# Designing a minibinder against the bacterial repressor NrdR

Target, the transcriptional repressor NrdR: MQCPNCGKTDSKVIDSRSIQDSSSIRRRRICSACNFRYTTYEYIVKYPIMVIKKNGDREEYDRKKIEQSFRIACNKRPIAEVIIQESIAIIEDTILDSSKMEIASEQIGEMIMRELKKIDNIAYIRFASVYREFKDIGEFQAHIRDLNNL

Starting binder, 66 residues in three helices: NKKKKIKKRVKKLKKMLIKAIFIYKKELRKKGKKKRKKEKKILKILKDILDSVLNGDLEKLLEILL

Predicted starting complex, target first:
Amino acid sequence: MQCPNCGKTDSKVIDSRSIQDSSSIRRRRICSACNFRYTTYEYIVKYPIMVIKKNGDREEYDRKKIEQSFRIACNKRPIAEVIIQESIAIIEDTILDSSKMEIASEQIGEMIMRELKKIDNIAYIRFASVYREFKDIGEFQAHIRDLNNL
Amino acid sequence: NKKKKIKKRVKKLKKMLIKAIFIYKKELRKKGKKKRKKEKKILKILKDILDSVLNGDLEKLLEILL
């Protein structure tokens, strides 16, 4: 770290404080050569995961959109909040573990459908009815008949 | 735009749900009382999805997906 006053690299940290919920560190430094005092910040650099929509638009991955999808699909269903949060965590872990900086919205949709099918047939079919753009009534009826307990 | 596309898809889904409900009501009339349990379950599901269309829930869900 070069001193901003004299350019020498010999300095002493006199204070360190965690800020922003421990995501950043503020350090007060003094140059050993010229006694100039200065402050440095250290922060974690994260690159956002991008969701590629069906129309080609790109938006930043946002856990809140997945959560809202579950809330709407599970509306008035007797599903415990902890089960919803566990399902969202499984999806989020899959996205983060992929090491990819991009994911298609279709892949997220498929993951939501898989988790809803485990939780509740009604919530699943509500989501599937908008996610699967059925071309005719026959496709729709076939999908409903394939539910686990029908 | 997206809102127009969403409304068109919701309208198509509504039409399919109404047709499917009619079909399953017709199937219930054809089958004996002993074999009606599955069709009653399917009809209940279809009515629930139609209610989700009418209250705006599926339109909101489609807005998130698109």

The site on NrdR was mostly helical. Its hydrophobic side chains included I72, I122, I125, F127, V130, Y131, I137, F140 and I144, interspersed with polar ones such as R126, S129 and Q141. Loops supplied N75, the stretch from E133 to D136, and L150, while a strand supplied K53.

All structures and binding effects described here were computed, not measured. Each candidate carried one or more substitutions in the binder and was compared with the best design so far.

## 1. Y24F, L61N, L65V

Binder Y24, in helix 1, hydrogen-bonded to target R145 and touched Q141. In helix 3, L61 lay among target S69, I72, F127 and V130, and L65 against F127 and Y131.

If these substitutions were made, binding would be expected to be severely compromised, so the starting design stayed. F24 lost the hydrogen bond, and V65 kept its aromatic neighbors. N61 bonded to target S69 but put a polar amide in largely hydrophobic surroundings, a plausible cost that was not tested alone.

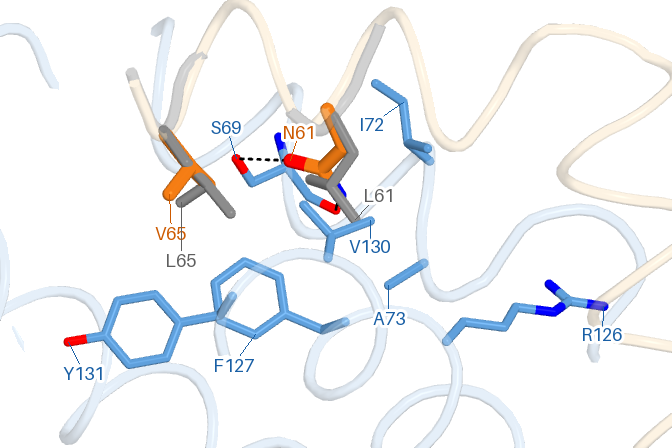
L61N and L65V near target S69, I72, F127, V130 and Y131, with old side chains gray, new ones orange and target residues blue. The close-ups each come from a single predicted structure, whose polar contacts are dashed; the description keeps to bonds found in a majority of the models.

## 2. K41R

Binder K41, in helix 2, rested against target L150.

For binding to the target, K41R was predicted to be neutral, and it was not kept. Arginine touched the same leucine, suggesting that either long, positive side chain could serve.

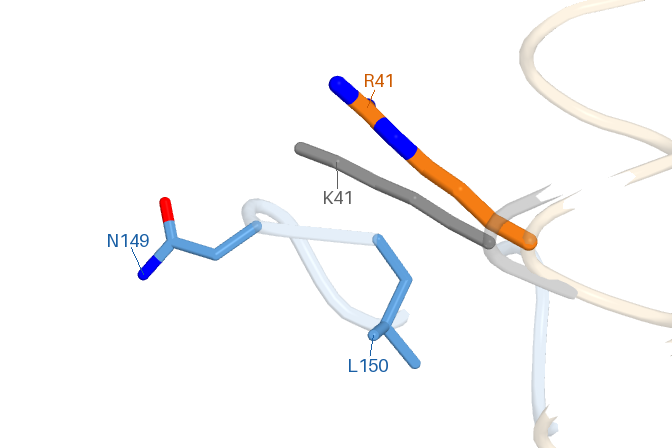
K41R beside target N149 and L150.

## 3. D48W

Binder D48, in helix 2, formed a salt bridge with target R126.

With D48W, the binder was predicted to bind less avidly, and the starting design remained. Tryptophan lay against R126, but contact with a neutral ring apparently could not replace the charge pairing.

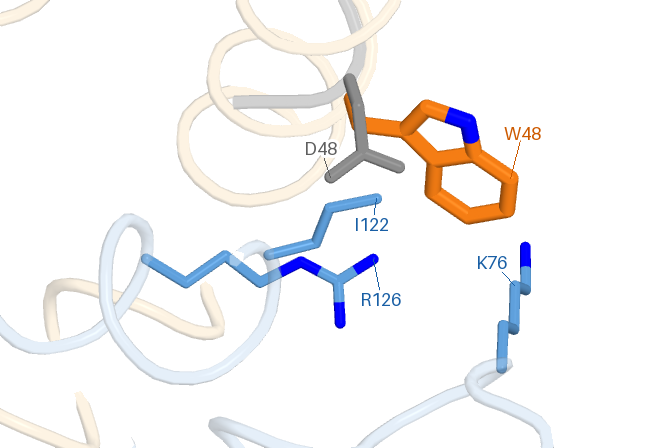
D48W with target K76, I122 and R126.

## 4. L17F, K38D, L62Q, L66R

Binder L17, in helix 1, met target F140, and K38, in helix 2, met L150. L62, in helix 3, only grazed target V130, as the terminal L66 did K53.

Predicted affinity for the target worsened greatly, and the candidate was dropped. The binder could not be placed on the target with confidence, so there were no reliable contacts to explain the loss.

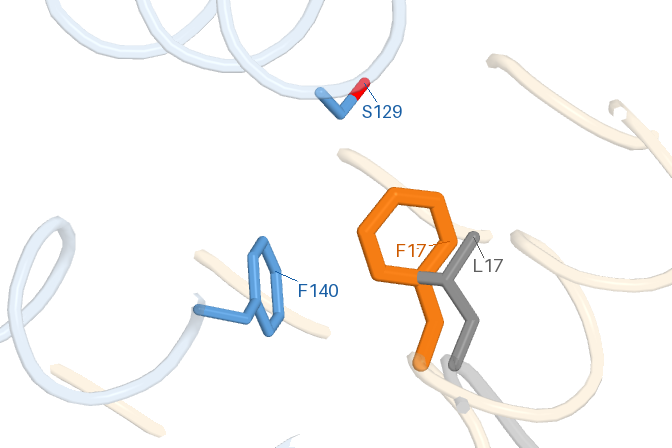
L17F with target S129 and F140.

## 5. I49L

Binder I49, in helix 2, sat against target I125 and F140.

If I49L were made, binding would be expected to improve, and this became the best design so far. Leucine kept those partners and also reached target R126 and S129. It has the same volume as isoleucine but branches farther from the backbone, a shape that seemed to fit this surface better.

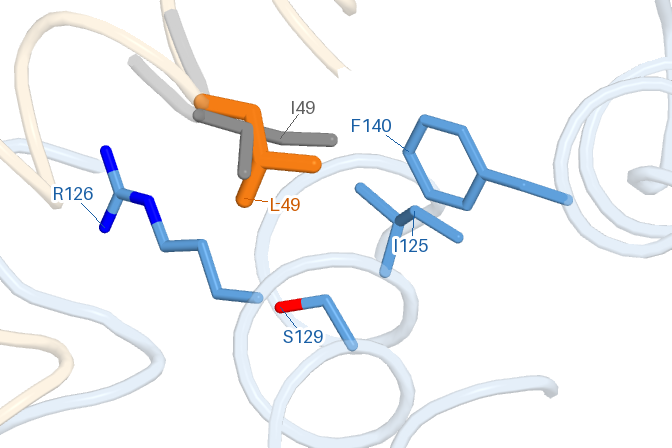
I49L among target I125, R126, S129 and F140.

## 6. R9M, Y24V, L62V, L66Q

Binder R9, in helix 1, hydrogen-bonded to the backbone of target V130 and touched E133. Y24 contacted target Q141 and bonded to R145, L62 leaned on V130, and L66 brushed K53.

For binding, this set was predicted to be detrimental, and it was discarded. M9 lost the backbone bond and V24 hardly reached Q141, while V62 kept its contact and the backbone of Q66 bonded to target K53. The missing side-chain hydrogen bonds may have outweighed that gain.

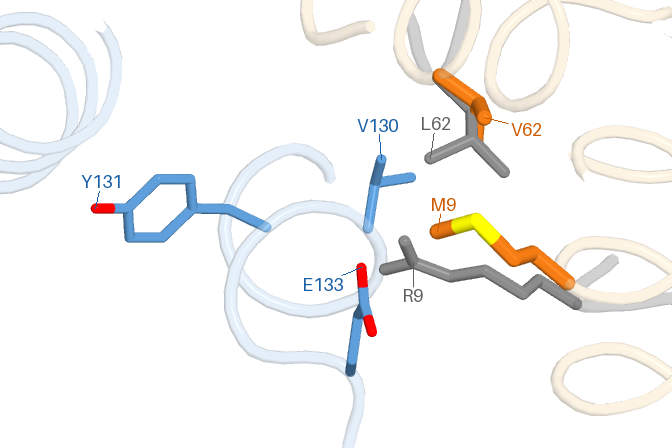
R9M and L62V near target V130, Y131 and E133.

## 7. A20Q, I23M, K38P, E39A

In helix 1, binder A20 touched target I137, and I23 skimmed I137 and Q141. In helix 2, K38 met target L150, and E39 just reached R145.

With these substitutions, the binder was expected to bind less avidly, so none was kept. Q20 gained a hydrogen bond to target Q141, but binder Y24 lost its contact with Q141 and its bond to R145, and neither P38 nor K41 rested on target L150. M23 and A39 had no lasting partners. Proline, which lacks a backbone NH, may also have disturbed helix 2.

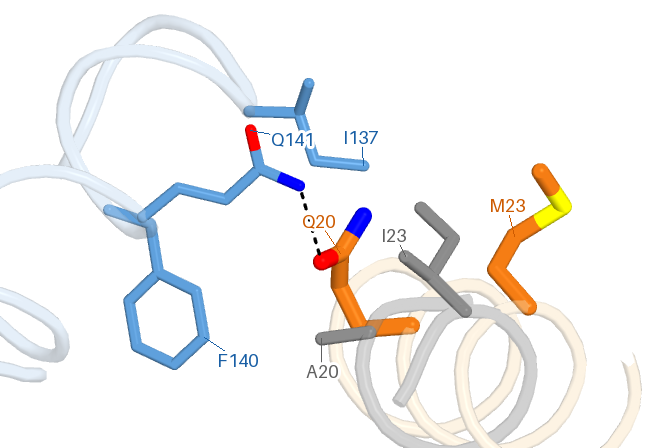
A20Q and I23M near target I137, F140 and Q141.

## 8. K12V, K19I, S52Y

In helix 1, binder K12 lightly touched target F134 and K135, and K19 grazed I137. S52, in helix 2, hydrogen-bonded to target R126.

Affinity was computed to worsen, and the candidate was set aside. V12 lost touch with the target, while I19 settled against I137. Y52 reached the backbone of target I72 and A73, but binder L49, D57 and L58 each lost a contact. The large ring may have crowded its neighbors.

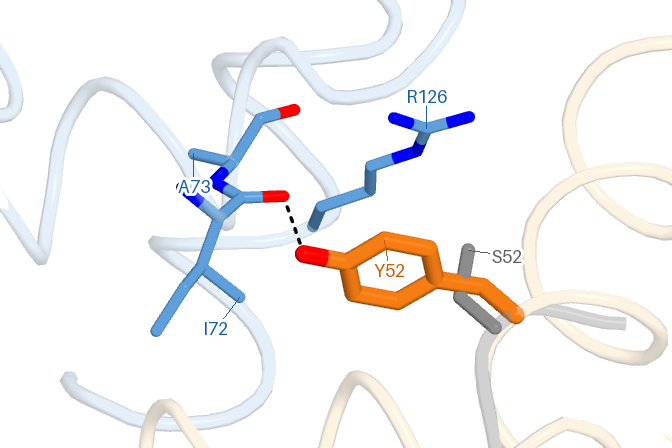
S52Y with target I72, A73 and R126.

## 9. K12R, S52N, L65I, L66M

Binder K12 was marginally in contact with target F134 and K135, and S52 bonded to R126. L65 lay against target F127, V130 and Y131, with L66 at the fringe of K53.

If these substitutions were made, binding would be expected to improve, and all four were carried forward. R12 hydrogen-bonded to the backbone of target K135, and N52 rested against R126 without serine's bond. I65 kept the aromatic contacts and made a backbone bond to target K53, which M66 still only brushed. Arginine's reach may have helped, but no substitution could be credited alone.

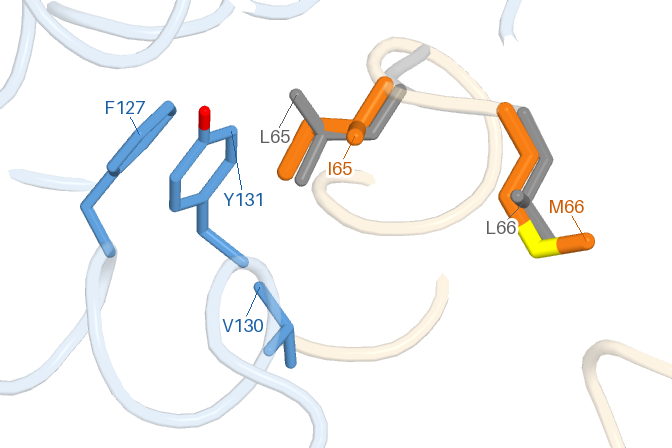
L65I and L66M near target F127, V130 and Y131.

## 10. R9N, R12E, L17W, L62F

Binder R9 paired with target E133 and bonded to the V130 backbone, while R12 bonded to the K135 backbone. L17 touched target F140, and L62 touched V130.

For binding, this combination was predicted to be strongly detrimental, and it was rejected. Both arginines' bonds disappeared, as did the salt bridge from binder D48 to target R126. W17 and F62 kept their partners. Removing positive charge and adding glutamate near target E133 and D136 was one likely cost.

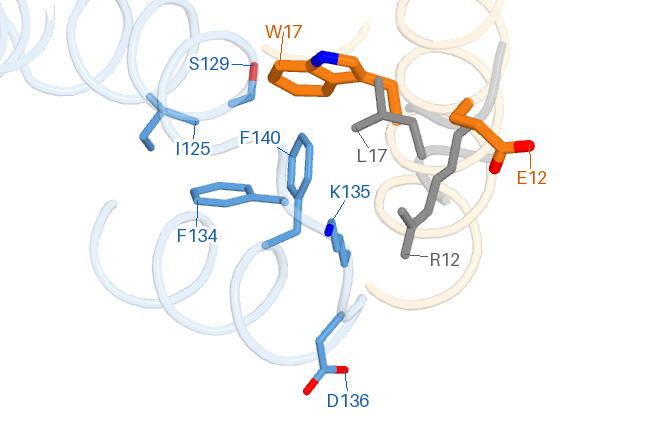
L17W and R12E near target S129, F134, K135, D136 and F140.

## 11. L49G

Binder L49 filled the space among target I125, R126, S129 and F140.

With L49G, the binder was predicted to bind far less avidly, so leucine stayed. Glycine made no steady contact. It probably left a cavity, and it also tends to destabilize helices. Together with I49L, this suggested that the position needed a hydrophobic side chain of the proper shape.

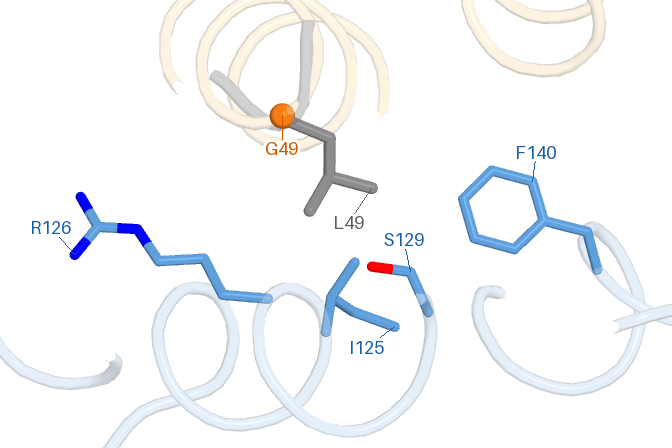
L49G among target I125, R126, S129 and F140.

## 12. L13A, I42L, K60R, M66L

Binder L13, in helix 1, lay against target S129, and I42, in helix 2, against I144. K60, in helix 3, grazed target I72, and M66 grazed K53.

Modelled affinity worsened sharply, and the substitutions were dropped. A13 lost contact, and L42 traded target I144 for L150, while R60 and L66 remained peripheral. Lost packing at binder positions 13 and 42 was the likeliest explanation, though their effects could not be separated.

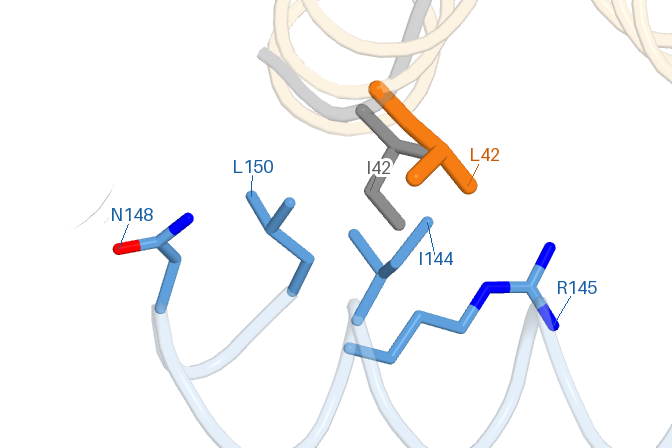
I42L near target I144, R145, N148 and L150.

## 13. M16F, I18K, L46A

In helix 1, binder M16 touched target D136, and I18 had no regular partner. L46, in helix 2, contacted target F140 and I144.

If these substitutions were made, binding would be expected to stay about the same, and they were not adopted. F16 spread across target F134, D136, I137 and F140, while K18 stayed clear of the target. A46 lost I144, and binder L13 and L17 lost their contacts too. Gains and losses may have cancelled.

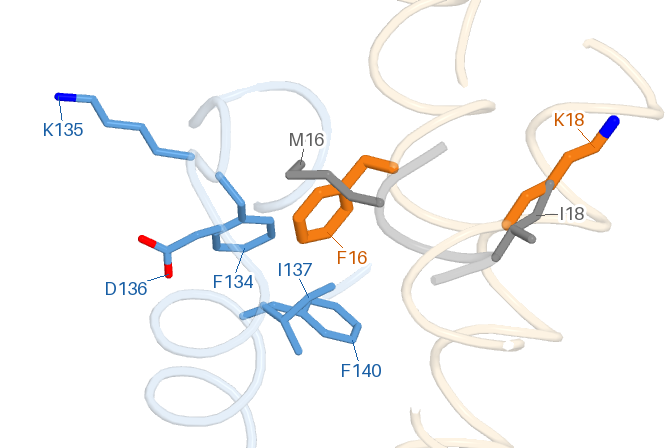
M16F and I18K with target F134, K135, D136, I137 and F140.

## 14. L58F

Binder L58, in helix 3, lay against target R126 and V130.

For binding, L58F was predicted to be neutral, and leucine was retained. Phenylalanine met the same residues, with small gains and losses elsewhere. The position seemed to tolerate a larger hydrophobic group without rewarding it.

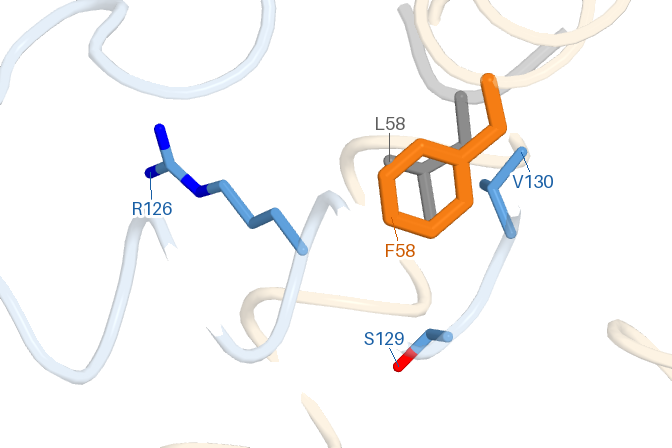
L58F beside target R126, S129 and V130.

## 15. V10M, M16F, K41Y

Binder V10, in helix 1, had no stable target contact. M16 touched target D136, and K41 now only skimmed N148.

With these substitutions, the binder was predicted to bind more avidly, and this became the best design so far. M10 grazed target V130, and F16 again covered F134, D136, I137 and F140. Y41 hydrogen-bonded to target N121 and leaned on L150, using both hydroxyl and ring. F16 and Y41 were plausible contributors, but neither was tested alone.

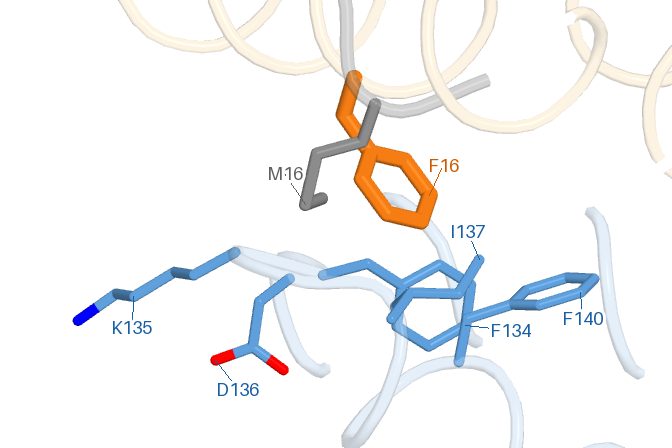
M16F with target F134, K135, D136, I137 and F140.

## 16. L62F

Binder L62 rested on target V130.

Predicted affinity worsened, so leucine stayed. F62 still touched V130, and binder L58 and I65 gained contact with it, while binder D57 lost target I72. The ring may have shifted helix 3, but the contacts did not clearly explain the decline.

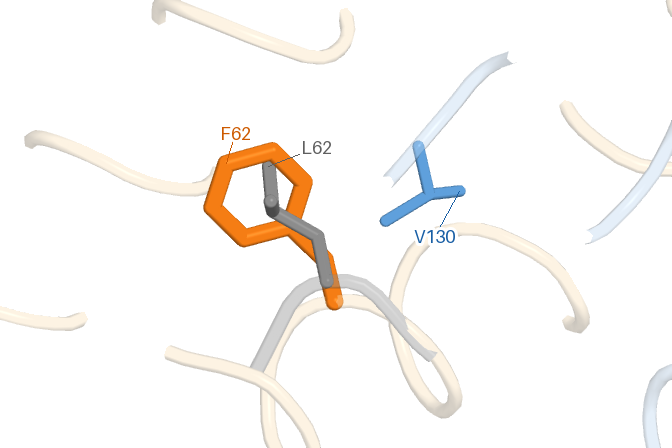
L62F beside target V130.

## 17. L13I, L58R, I64V

Binder L13 contacted target S129, L58 contacted R126, and I64, in helix 3, lay along target K65 and Q68.

If these substitutions were made, binding would be expected to be badly compromised, and they were rejected. I13 moved to target V130, and V64 kept its partners. R58 put a positive charge next to target R126, and binder R9 came close to target K54. Repulsion was a likely cause, consistent with the tolerance of uncharged phenylalanine at position 58, though L58R was not isolated.

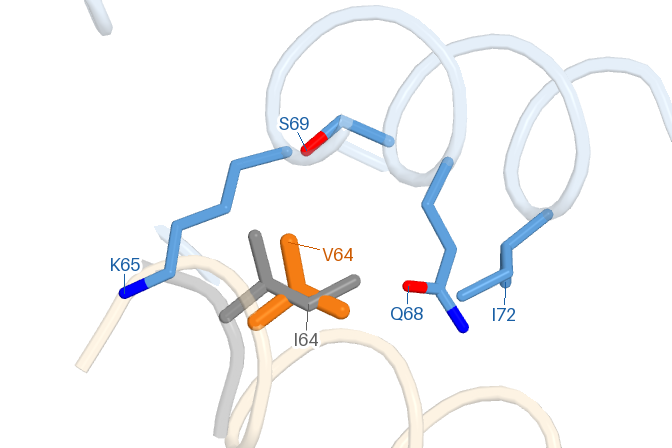
I64V near target K65, Q68, S69 and I72.

## The final design and what NrdR wants

Candidate 15 was the best overall: NKKKKIKKRMKRLKKFLIKAIFIYKKELRKKGKKKRKKEKYILKILKDLLDNVLNGDLEKLLEIIM

It carried V10M, K12R, M16F, K41Y, I49L, S52N, L65I and L66M. It was predicted to bind far better than the starting design, with a confidently modelled interface.

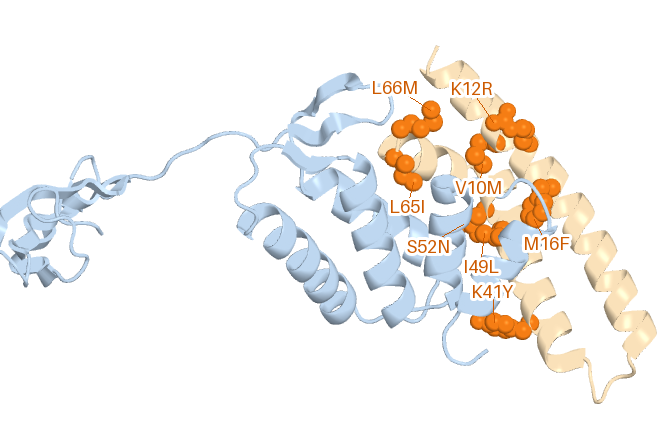
The final complex, with the target pale blue, the binder pale orange and side chains that differ from the start as orange spheres.

The predictions favored a hydrophobic center. The clearest case was leucine at binder position 49, against target I125, R126 and S129. Around it, binder F16, I42, I45 and L46 covered target F140 and its neighbors, and L13 met S129. In helix 3, binder L58, L61, L62, I64 and I65 covered the surface from target K65 and I72 to R126, F127, V130 and Y131.

At the edges, the predictions favored complementary charges and hydrogen bonds. Binder D48 paired with target R126, and R9 and R12 with target E133. Binder Y24, Y41 and D57 bonded to target Q141, N121 and N75, respectively.

The predictions for single substitutions argued against glycine at binder position 49, tryptophan in place of the acid at 48, and phenylalanine at 62. Those for combined substitutions suggested, less certainly, avoiding positive charge at 58, a polar group at 61, aromatic rings at 17, a shorter side chain at 13, and loss of the arginines at 9 and 12.